Side-chain substitutions in a nanobody against an archaeal Ryr domain protein

The site on this target, an archaeal ryanodine receptor (Ryr) domain-containing protein, poses a problem of mixed chemistry. Aromatic side chains lie among acids, lysines and exposed loop backbone, so a binder has to cover nonpolar surface while satisfying nearby polar groups. All structures and binding effects described here were computed, not measured in a laboratory.

Target sequence: MNSTTEIAEIAHETNRTYCQTLGDYSQVGWDFCEQWQRLSALDGVRAIERGIVTRPEESHENWWKHKEDEGWEYGEKKNYNKALGALTHPCMVPFNELPIEQQTKDHLFFAIVTTLLGR

Starting nanobody: QVQLQESGGGLVQAGGSLRLSCKASGIIVSLFRTTWYRQAPGKERELVALINISGSIKTVDSVKGRFTISRDNVQNTVYLEMNNLKPEDTAVYYCNAVNPQYDLNYWGQGTQVTVSS

The predicted pose of the binder on its target:
């Protein structure tokens, strides 16, 4: 039986490898991540384990709600600098309107976590 | 407009030293994890060293003790000091700035490092 940390690390490394197949090398290995990023992955695993997240789409929906609560809104270009205008993110759209690569990341995370939990 | 500009590459003899610079504009470098990657011909891009937003540093074992990453917030620049260079360090070196909280990811164009024996 995998621990929550082992599941989170496996899910992280799978996502990193998937990103590399798309030419995206921006993800760093589990031991190289900042602690908050590892804790965020653990929280994602725990949400599935506890039945709070029951579908892959819900991770995106929760992220979207959180961004709205922080004052972000939809924009084709990311803007994280309030001095330049509204905080905007292009992924603040319904799940089925996300690029397929983004949808795939949520599906992979959910599938890996549920599989390793024995569900 | 965000730019990461690498500089400091070049040709050096084995045992020599180089200092790479990654100067950022359009972002505040201390708000990003900055990572140096390298890619040799015919090989996959590999992480060399990084400095996290918190300032914590991680370095891969193959260059530990020889390469040092640092950040200068006044100059808005991240450095990679490379000492005791070996021919196997020959690669294009890339600077990458990521802020995972805001889903921001920027790359420099790369600088060539060539180590002759």
């Amino acid at each position: 039986m995998n621990s929550t940390t082992e599941i989170a690390e496996i899910a992280h490394e799978t996502n990193r490898t998937y990103c590399q197949t798309l030419g995206d090398y921006s993800q760093v290995g589990w031991d190289f991540c900042e602690q908050w990023q590892r804790l965020s992955a653990l929280d994602g695993v725990r949400a599935i384990e506890r039945g709070i997240v029951t579908r892959p789409e819900e991770s995106h929906e929760n992220w979207w709600k959180h961004k709205e609560d922080e004052g972000w809104e939809y924009g084709e270009k990311k803007n994280y600098n309030k001095a330049l205008g509204a905080l905007t993110h292009p992924c603040m759209v319904p799940f089925n309107e996300l690029p397929i690569e983004q949808q795939t990341k949520d599906h992979l995370f959910f599938a890996i976590v549920t599989t390793l939990l024995g569900r | 407009q965000v730019q990461l500009q690498e500089s400091g590459g070049g040709l050096v003899q084995a045992g020599g030293s180089l200092r790479l610079s990654c100067k950022a504009s359009g972002i505040i470098v201390s708000l990003f994890r900055t990572t140096w990657y390298r890619q040799a011909p015919g090989k996959e891009r590999e992480l060399v060293a990084l400095i996290n937003i918190s300032g914590s540093i991680k370095t891969v074992d193959s260059v530990k003790g020889r390469f040092t990453i640092s950040r200068d917030n006044v100059q808005n620049t991240v450095y990679l000091e490379m000492n005791n260079l070996k021919p196997e360090d020959t690669a294009v070196y890339y600077c990458n700035a990521v802020n995972p909280q805001y889903d921001l990811n920027y790359w420099g164009q790369g600088t060539q490092v060539t180590v002759s024996s």

Residues are numbered sequentially along each chain, without an antibody numbering scheme. Every substitution was in the binder. Each mutant was built on and compared with the template, the best design up to that point, and substitutions were carried forward only when a mutant became the template.

The first mutant combined leucine 31 to isoleucine in CDR1 with asparagine 99 to aspartate, glutamine 101 to glutamate and tyrosine 102 to glutamine in CDR3. It was predicted to bind more strongly and became the template. Positions 31, 99 and 101 had previously made little contact. Now Ile31 lay against target Tyr80, Asp99 formed a salt bridge with target Lys78, and Glu101 bridged target Lys67 and Lys78. Position 102 traded packing on target Trp72 and Tyr80 for a hydrogen bond to target Gln27. Binder Asn105 gained a bond to target Asp24, while Arg33, Ser54 and Val98 each lost a contact. Charge pairing plausibly helped, although no substitution was isolated.

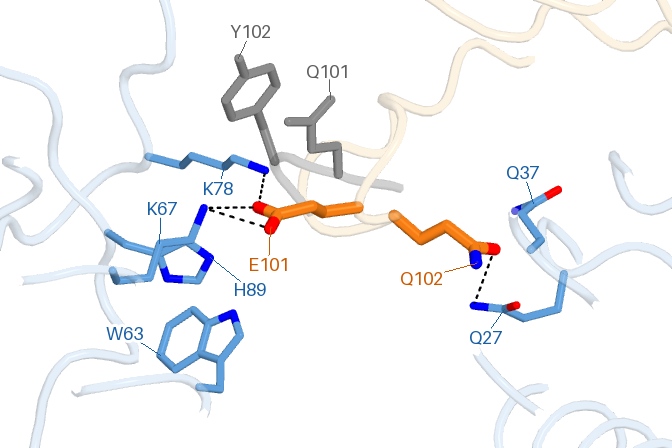
Tyrosine 102 to glutamine and glutamine 101 to glutamate near target Gln27, Lys67 and Lys78, with old side chains gray, new ones orange and target residues blue. Here and below, any dashes link polar atoms that lie close in one sampled model; only those that persist from model to model count as bonds in the text.

Isoleucine 27 to tyrosine in CDR1, with asparagine 105 to aspartate in CDR3, sharply reduced predicted binding. Ile27 had only grazed target Tyr80, whereas Asn105 had hydrogen-bonded to target Asp24 and Ser26. No reliable pose emerged. A carboxylate facing Asp24 could be repelled, though the bulky tyrosine may also have contributed.

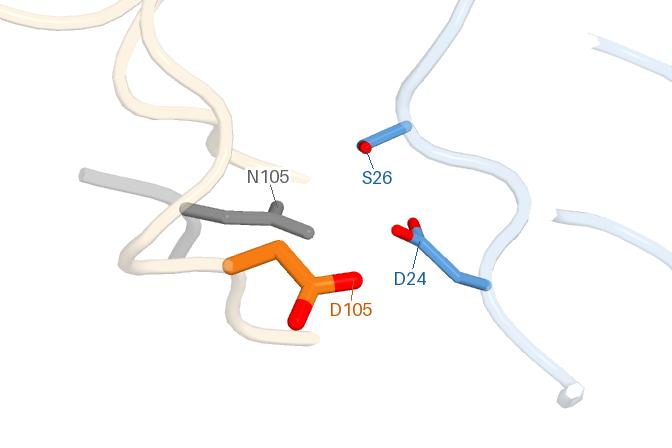
Asparagine 105 to aspartate, with target Asp24 and Ser26.

Introduced alone, asparagine 105 to glycine severely compromised the computed affinity. Both hydrogen bonds disappeared and the binder shifted, gaining some packing elsewhere but losing, among other contacts, the salt bridge from Glu101 to target Lys78. The amide therefore appeared to help hold CDR3 in place.

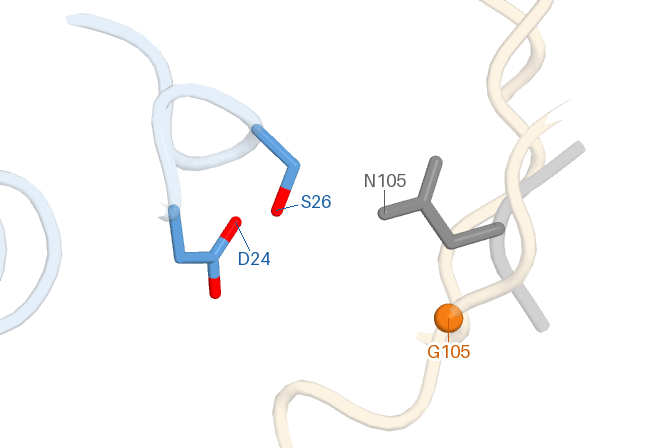
Asparagine 105 to glycine, with target Asp24 and Ser26.

Once arginine 33 to threonine, lysine 58 to methionine, glutamate 101 to lysine and asparagine 105 to phenylalanine were made, the binder was expected to grip far more loosely than the template. It could not be placed reliably. Arg33 in CDR1 and Lys58 in CDR2 had bonded to the backbone of target Ser26 and Asp31, respectively. The mutant removed these side chains and the Asn105 amide, and put a positive charge where Glu101 had met two target lysines. Any of these changes could have been responsible.

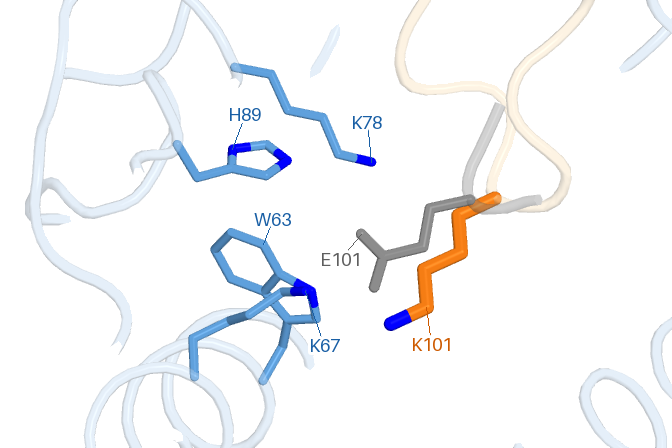
Glutamate 101 to lysine, laid onto the template pose, with target Trp63, Lys67, Lys78 and His89.

Following aspartate 99 to threonine, the binder was predicted to bind much more weakly, and its position became uncertain. Threonine is neutral and branched and cannot form a salt bridge with target Lys78, suggesting that the aspartate was an important anchor.

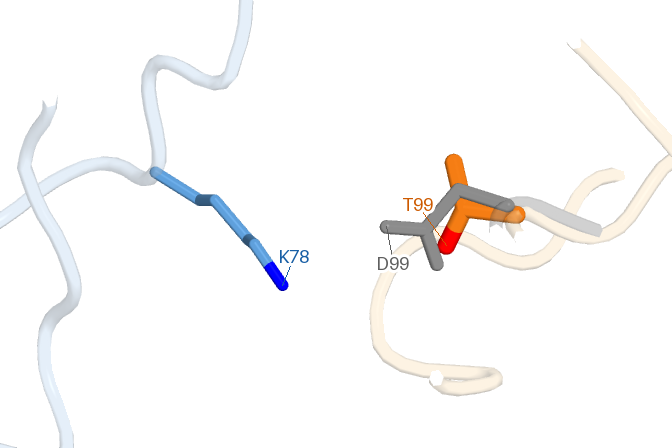
Aspartate 99 to threonine, with target Lys78.

Glutamate 101 to aspartate reduced modelled binding. The shorter acid kept the salt bridge to target Lys78 and hydrogen-bonded to target Tyr80 and His89, but no longer reached target Lys67. Binder Phe32 also lost its packing on target Tyr80. Glutamate's extra methylene apparently let one carboxylate serve both lysines.

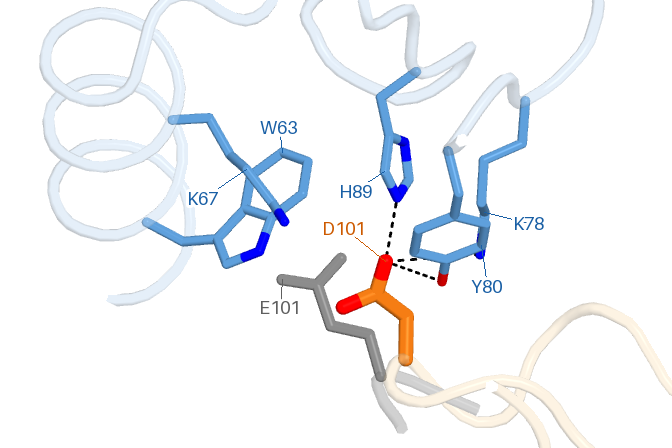
Glutamate 101 to aspartate, with target Lys67, Lys78, Tyr80 and His89.

Introduced together in CDR3, proline 100 to isoleucine and asparagine 105 to glycine gave a greatly compromised predicted affinity. Isoleucine rested on target Trp36 as proline had, but glycine again gave up the bonds to target Asp24 and Ser26, and binder Asp103 lost its salt bridge to target Lys78. Since the glycine had been costly alone, the isoleucine's effect could not be judged.

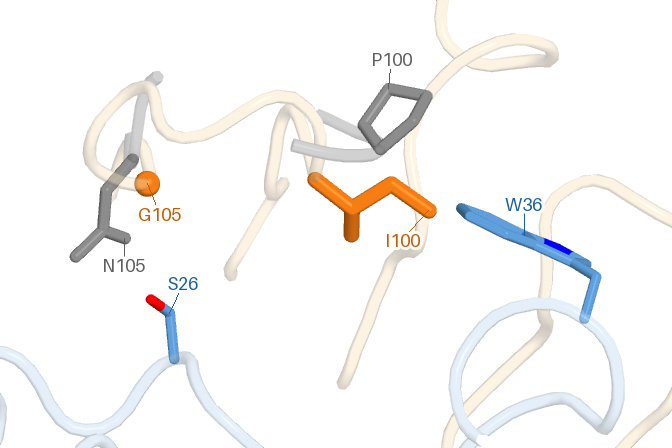
Proline 100 to isoleucine and asparagine 105 to glycine, with target Trp36 and Ser26.

With asparagine 96 to arginine, at the base of CDR3, the expected grip was far looser than the template's. Asparagine had scarcely met target Ser26, whereas arginine lay against target Tyr25 and Ser26 and bonded to the Tyr25 backbone. However, binder Asn105 lost its bond to target Asp24, and Asp103 its packing on target Lys78. The long side chain may have made its contacts at its neighbours' expense.

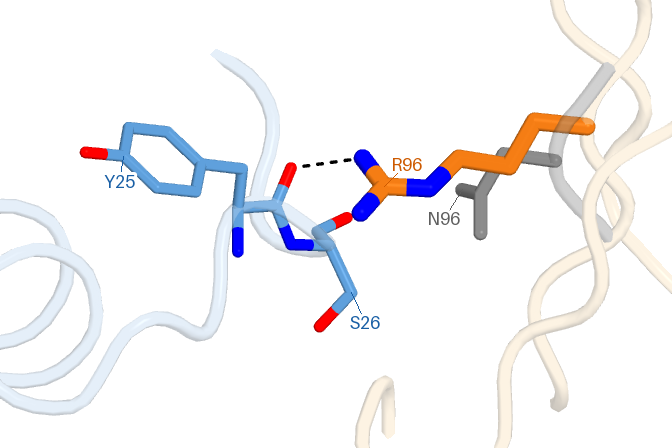
Asparagine 96 to arginine, with target Tyr25 and Ser26.

Following leucine 50 to arginine, aspartate 99 to phenylalanine, leucine 104 to phenylalanine and asparagine 105 to phenylalanine, predicted binding was much weaker, with no dependable pose. Leu50 in CDR2 had covered target Val28 and Phe32, and Leu104 in CDR3 had lain against target Lys78 and Tyr80. Placing charge on a nonpolar patch and replacing two polar anchors with rings were both plausible causes.

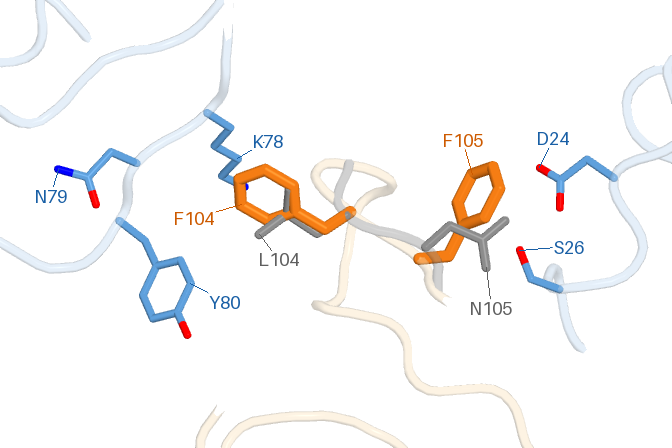
Asparagine 105 and leucine 104 to phenylalanine, laid onto the template pose, with target Asp24, Ser26, Lys78 and Tyr80.

Aspartate 103 to glutamate with leucine 104 to phenylalanine greatly reduced computed binding and left the pose unresolved. Asp103 had formed a salt bridge with target Lys78 and a hydrogen bond with target His89. Both substitutions preserved chemical character but added size, so this part of CDR3 may have had little spare room.

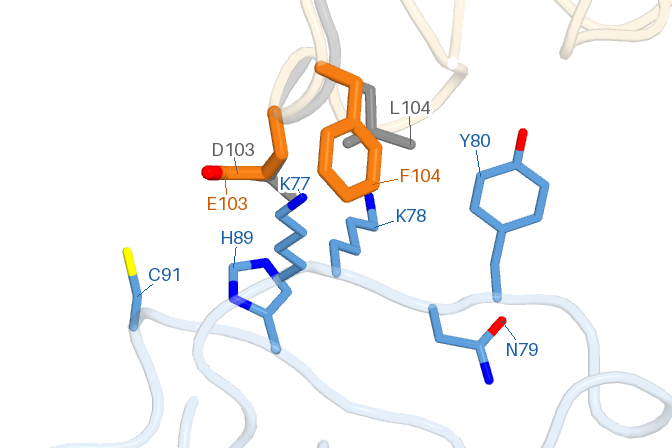
Aspartate 103 to glutamate and leucine 104 to phenylalanine, with target Lys78, Tyr80 and His89.

Introduced as a pair, phenylalanine 32 to tyrosine and leucine 50 to isoleucine severely compromised the predicted affinity. Binder Phe32 in CDR1 had contacted target Tyr80, and Leu50 had covered target Val28 and Phe32. An added hydroxyl or a relocated branch might have spoiled a close fit, but without a trustworthy pose the cause remained open.

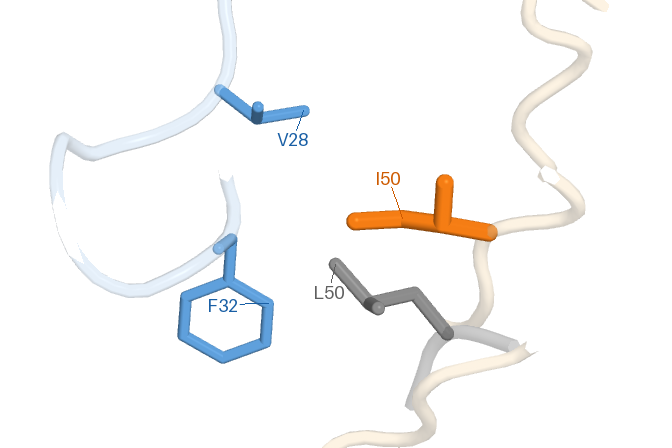
Leucine 50 to isoleucine, with target Val28 and Phe32.

Once isoleucine 28 to threonine in CDR1 and proline 100 to arginine in CDR3 were made, the binder was expected to grip more tightly, and this mutant became the template. Position 28 still only brushed target Tyr80, and arginine lay on target Trp36 as proline had. Arginine can stack favorably on an indole ring, but the unchanged contacts did not explain the gain or assign it to either substitution.

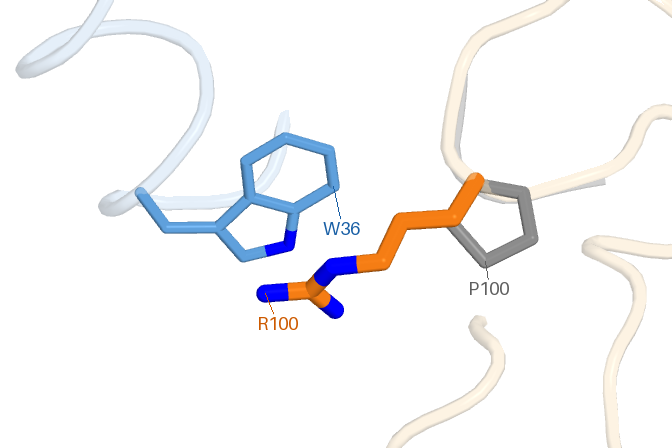
Proline 100 to arginine, with target Trp36.

Following valine 29 to leucine, isoleucine 57 to leucine, glutamate 101 to glycine and glutamine 102 to glycine, the binder was predicted to bind more weakly. Positions 29 in CDR1 and 57 in CDR2 had no lasting contact before or after, and Gln102 had been only marginally engaged in this template. Losing the salt bridges from Glu101 to target Lys67 and Lys78 was the likeliest cost, despite new CDR2 hydrogen bonds to target Phe32 and Glu34.

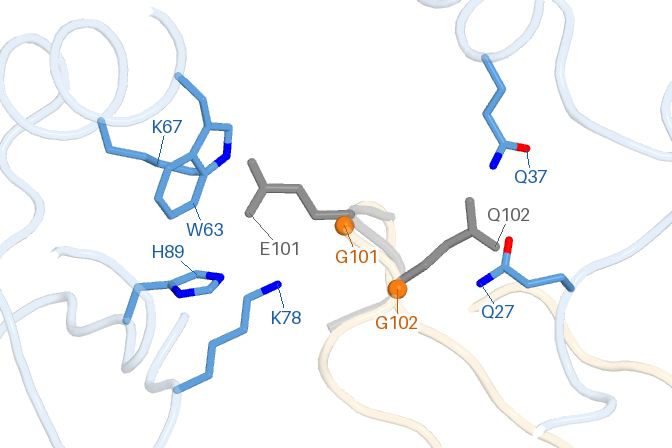
Glutamate 101 and glutamine 102 to glycine, with target Gln27, Lys67 and Lys78.

Leucine 50 to lysine, made alone, sharply reduced modelled binding and yielded no credible pose. Burying a charge against target Val28 and Phe32 would be costly. Taken with the earlier isoleucine mutant, this suggested that shape might matter here as well as nonpolar character.

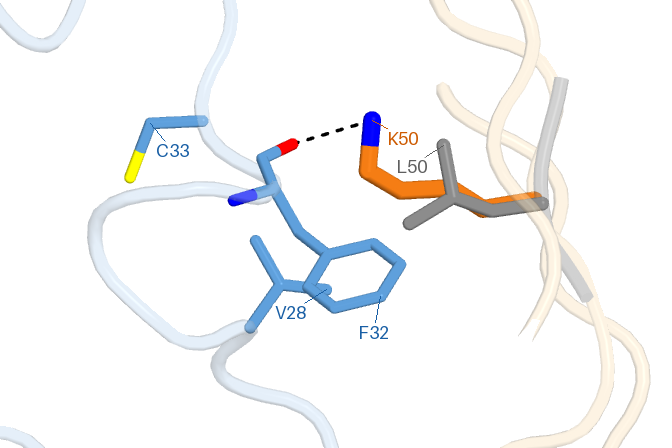
Leucine 50 to lysine, with target Val28, Phe32 and Cys33.

Introduced together, serine 56 to leucine in CDR2 and aspartate 99 to glutamate gave a greatly compromised computed affinity. Position 56 lost only a glancing contact with target Glu34, and Glu99 kept the salt bridge to target Lys78. The contacts did not account for so large a loss, although strain from the longer acid was one possibility.

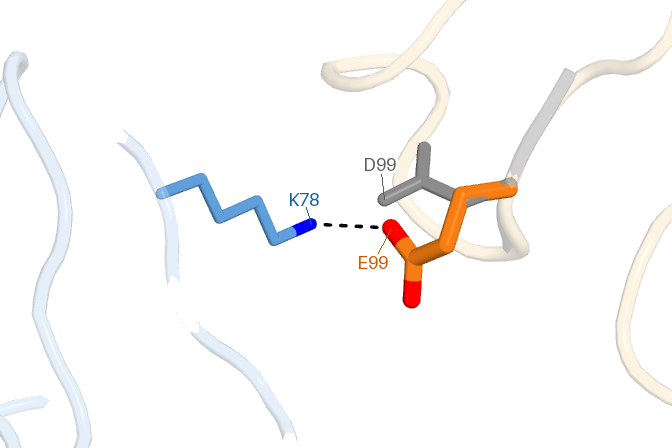
Aspartate 99 to glutamate, with target Lys78.

With isoleucine 31 to leucine, leucine 50 to glutamine, lysine 58 to arginine and aspartate 99 to asparagine, the expected grip was far looser than the template's. No pose could be assigned with confidence. Positions 31 and 99 reverted to residues that had originally made no steady contact, a polar amide replaced the leucine on target Val28 and Phe32, and a broader group replaced the amine bonded to the target Asp31 backbone. Their effects could not be separated.

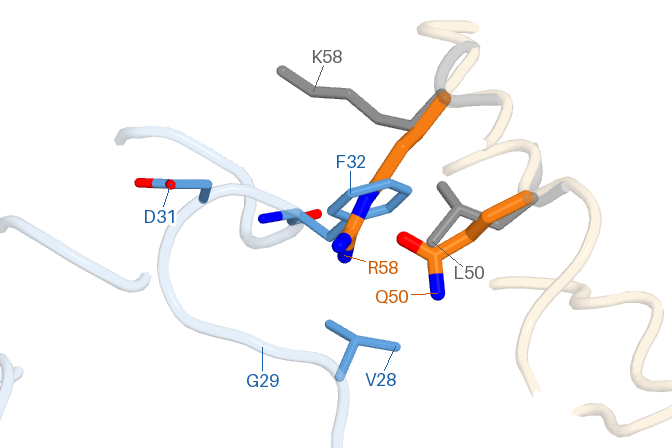
Lysine 58 to arginine and leucine 50 to glutamine, laid onto the template pose, with target Val28, Asp31 and Phe32.

Following asparagine 52 to leucine in CDR2, the binder was predicted to bind more strongly, and the substitution was kept. Asparagine had lain against target Glu34 alone, whereas leucine also covered target Cys33. The binder's Ile53 backbone gained a hydrogen bond to target Glu34, and Glu101 gained one to target Trp63, while Asp103 lost packing on target His89. Leucine probably extended the nonpolar contact made by Leu50.

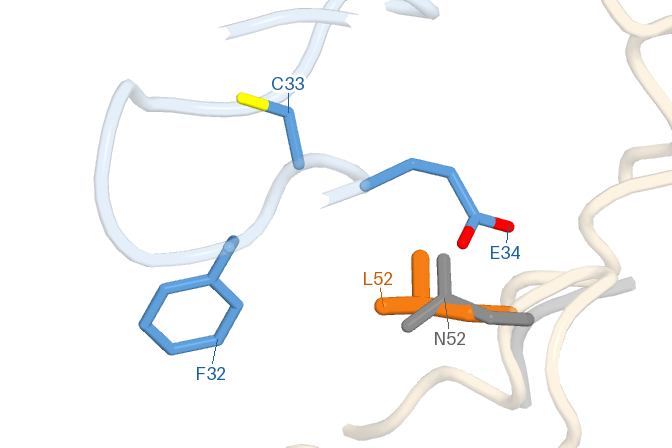
Asparagine 52 to leucine, with target Phe32, Cys33 and Glu34.

That mutant was the best design overall, with a confidently modelled interface and far stronger predicted binding than the starting nanobody. Its new residues were Thr28, Ile31, Leu52, Asp99, Arg100, Glu101 and Gln102.

Final nanobody: QVQLQESGGGLVQAGGSLRLSCKASGITVSIFRTTWYRQAPGKERELVALILISGSIKTVDSVKGRFTISRDNVQNTVYLEMNNLKPEDTAVYYCNAVDREQDLNYWGQGTQVTVSS

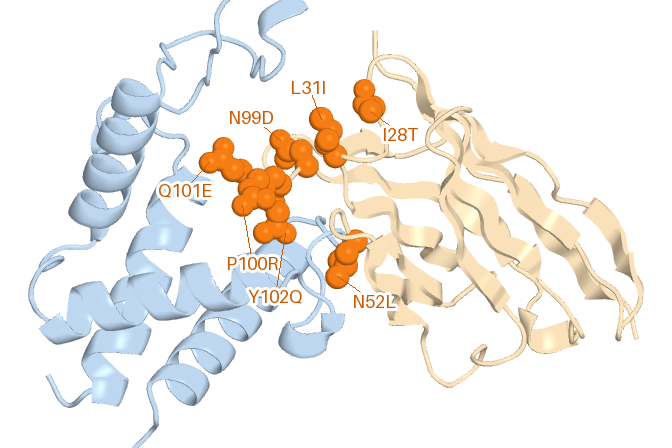
The final complex, with the target pale blue, the binder pale orange and side chains that differ from the start as orange spheres.

The predictions favored an acidic CDR3 with side chains of particular lengths: binder Asp99 and Asp103 at target Lys78, and Glu101 reaching both that lysine and Lys67. They also favored a neutral amide, binder Asn105, at target Asp24 and Ser26. Binder leucines 47, 50 and 52 covered the target surface from Val28 to Glu34, while Ile31, Phe32 and Leu104 met target Tyr80, and Arg100 lay on target Trp36. Binder Arg33, Tyr37 and Lys58 supplied hydrogen bonds to the target backbone, though none was tested alone.

The predictions argued against removing the charge at binder position 99, shortening the acid at 101, deleting the amide at 105, or placing lysine at 50 or arginine at 96. Enlarging 103 and 104 together was also disfavored. Added contacts did not guarantee better predicted binding, and appeared most useful when the polar anchors stayed intact.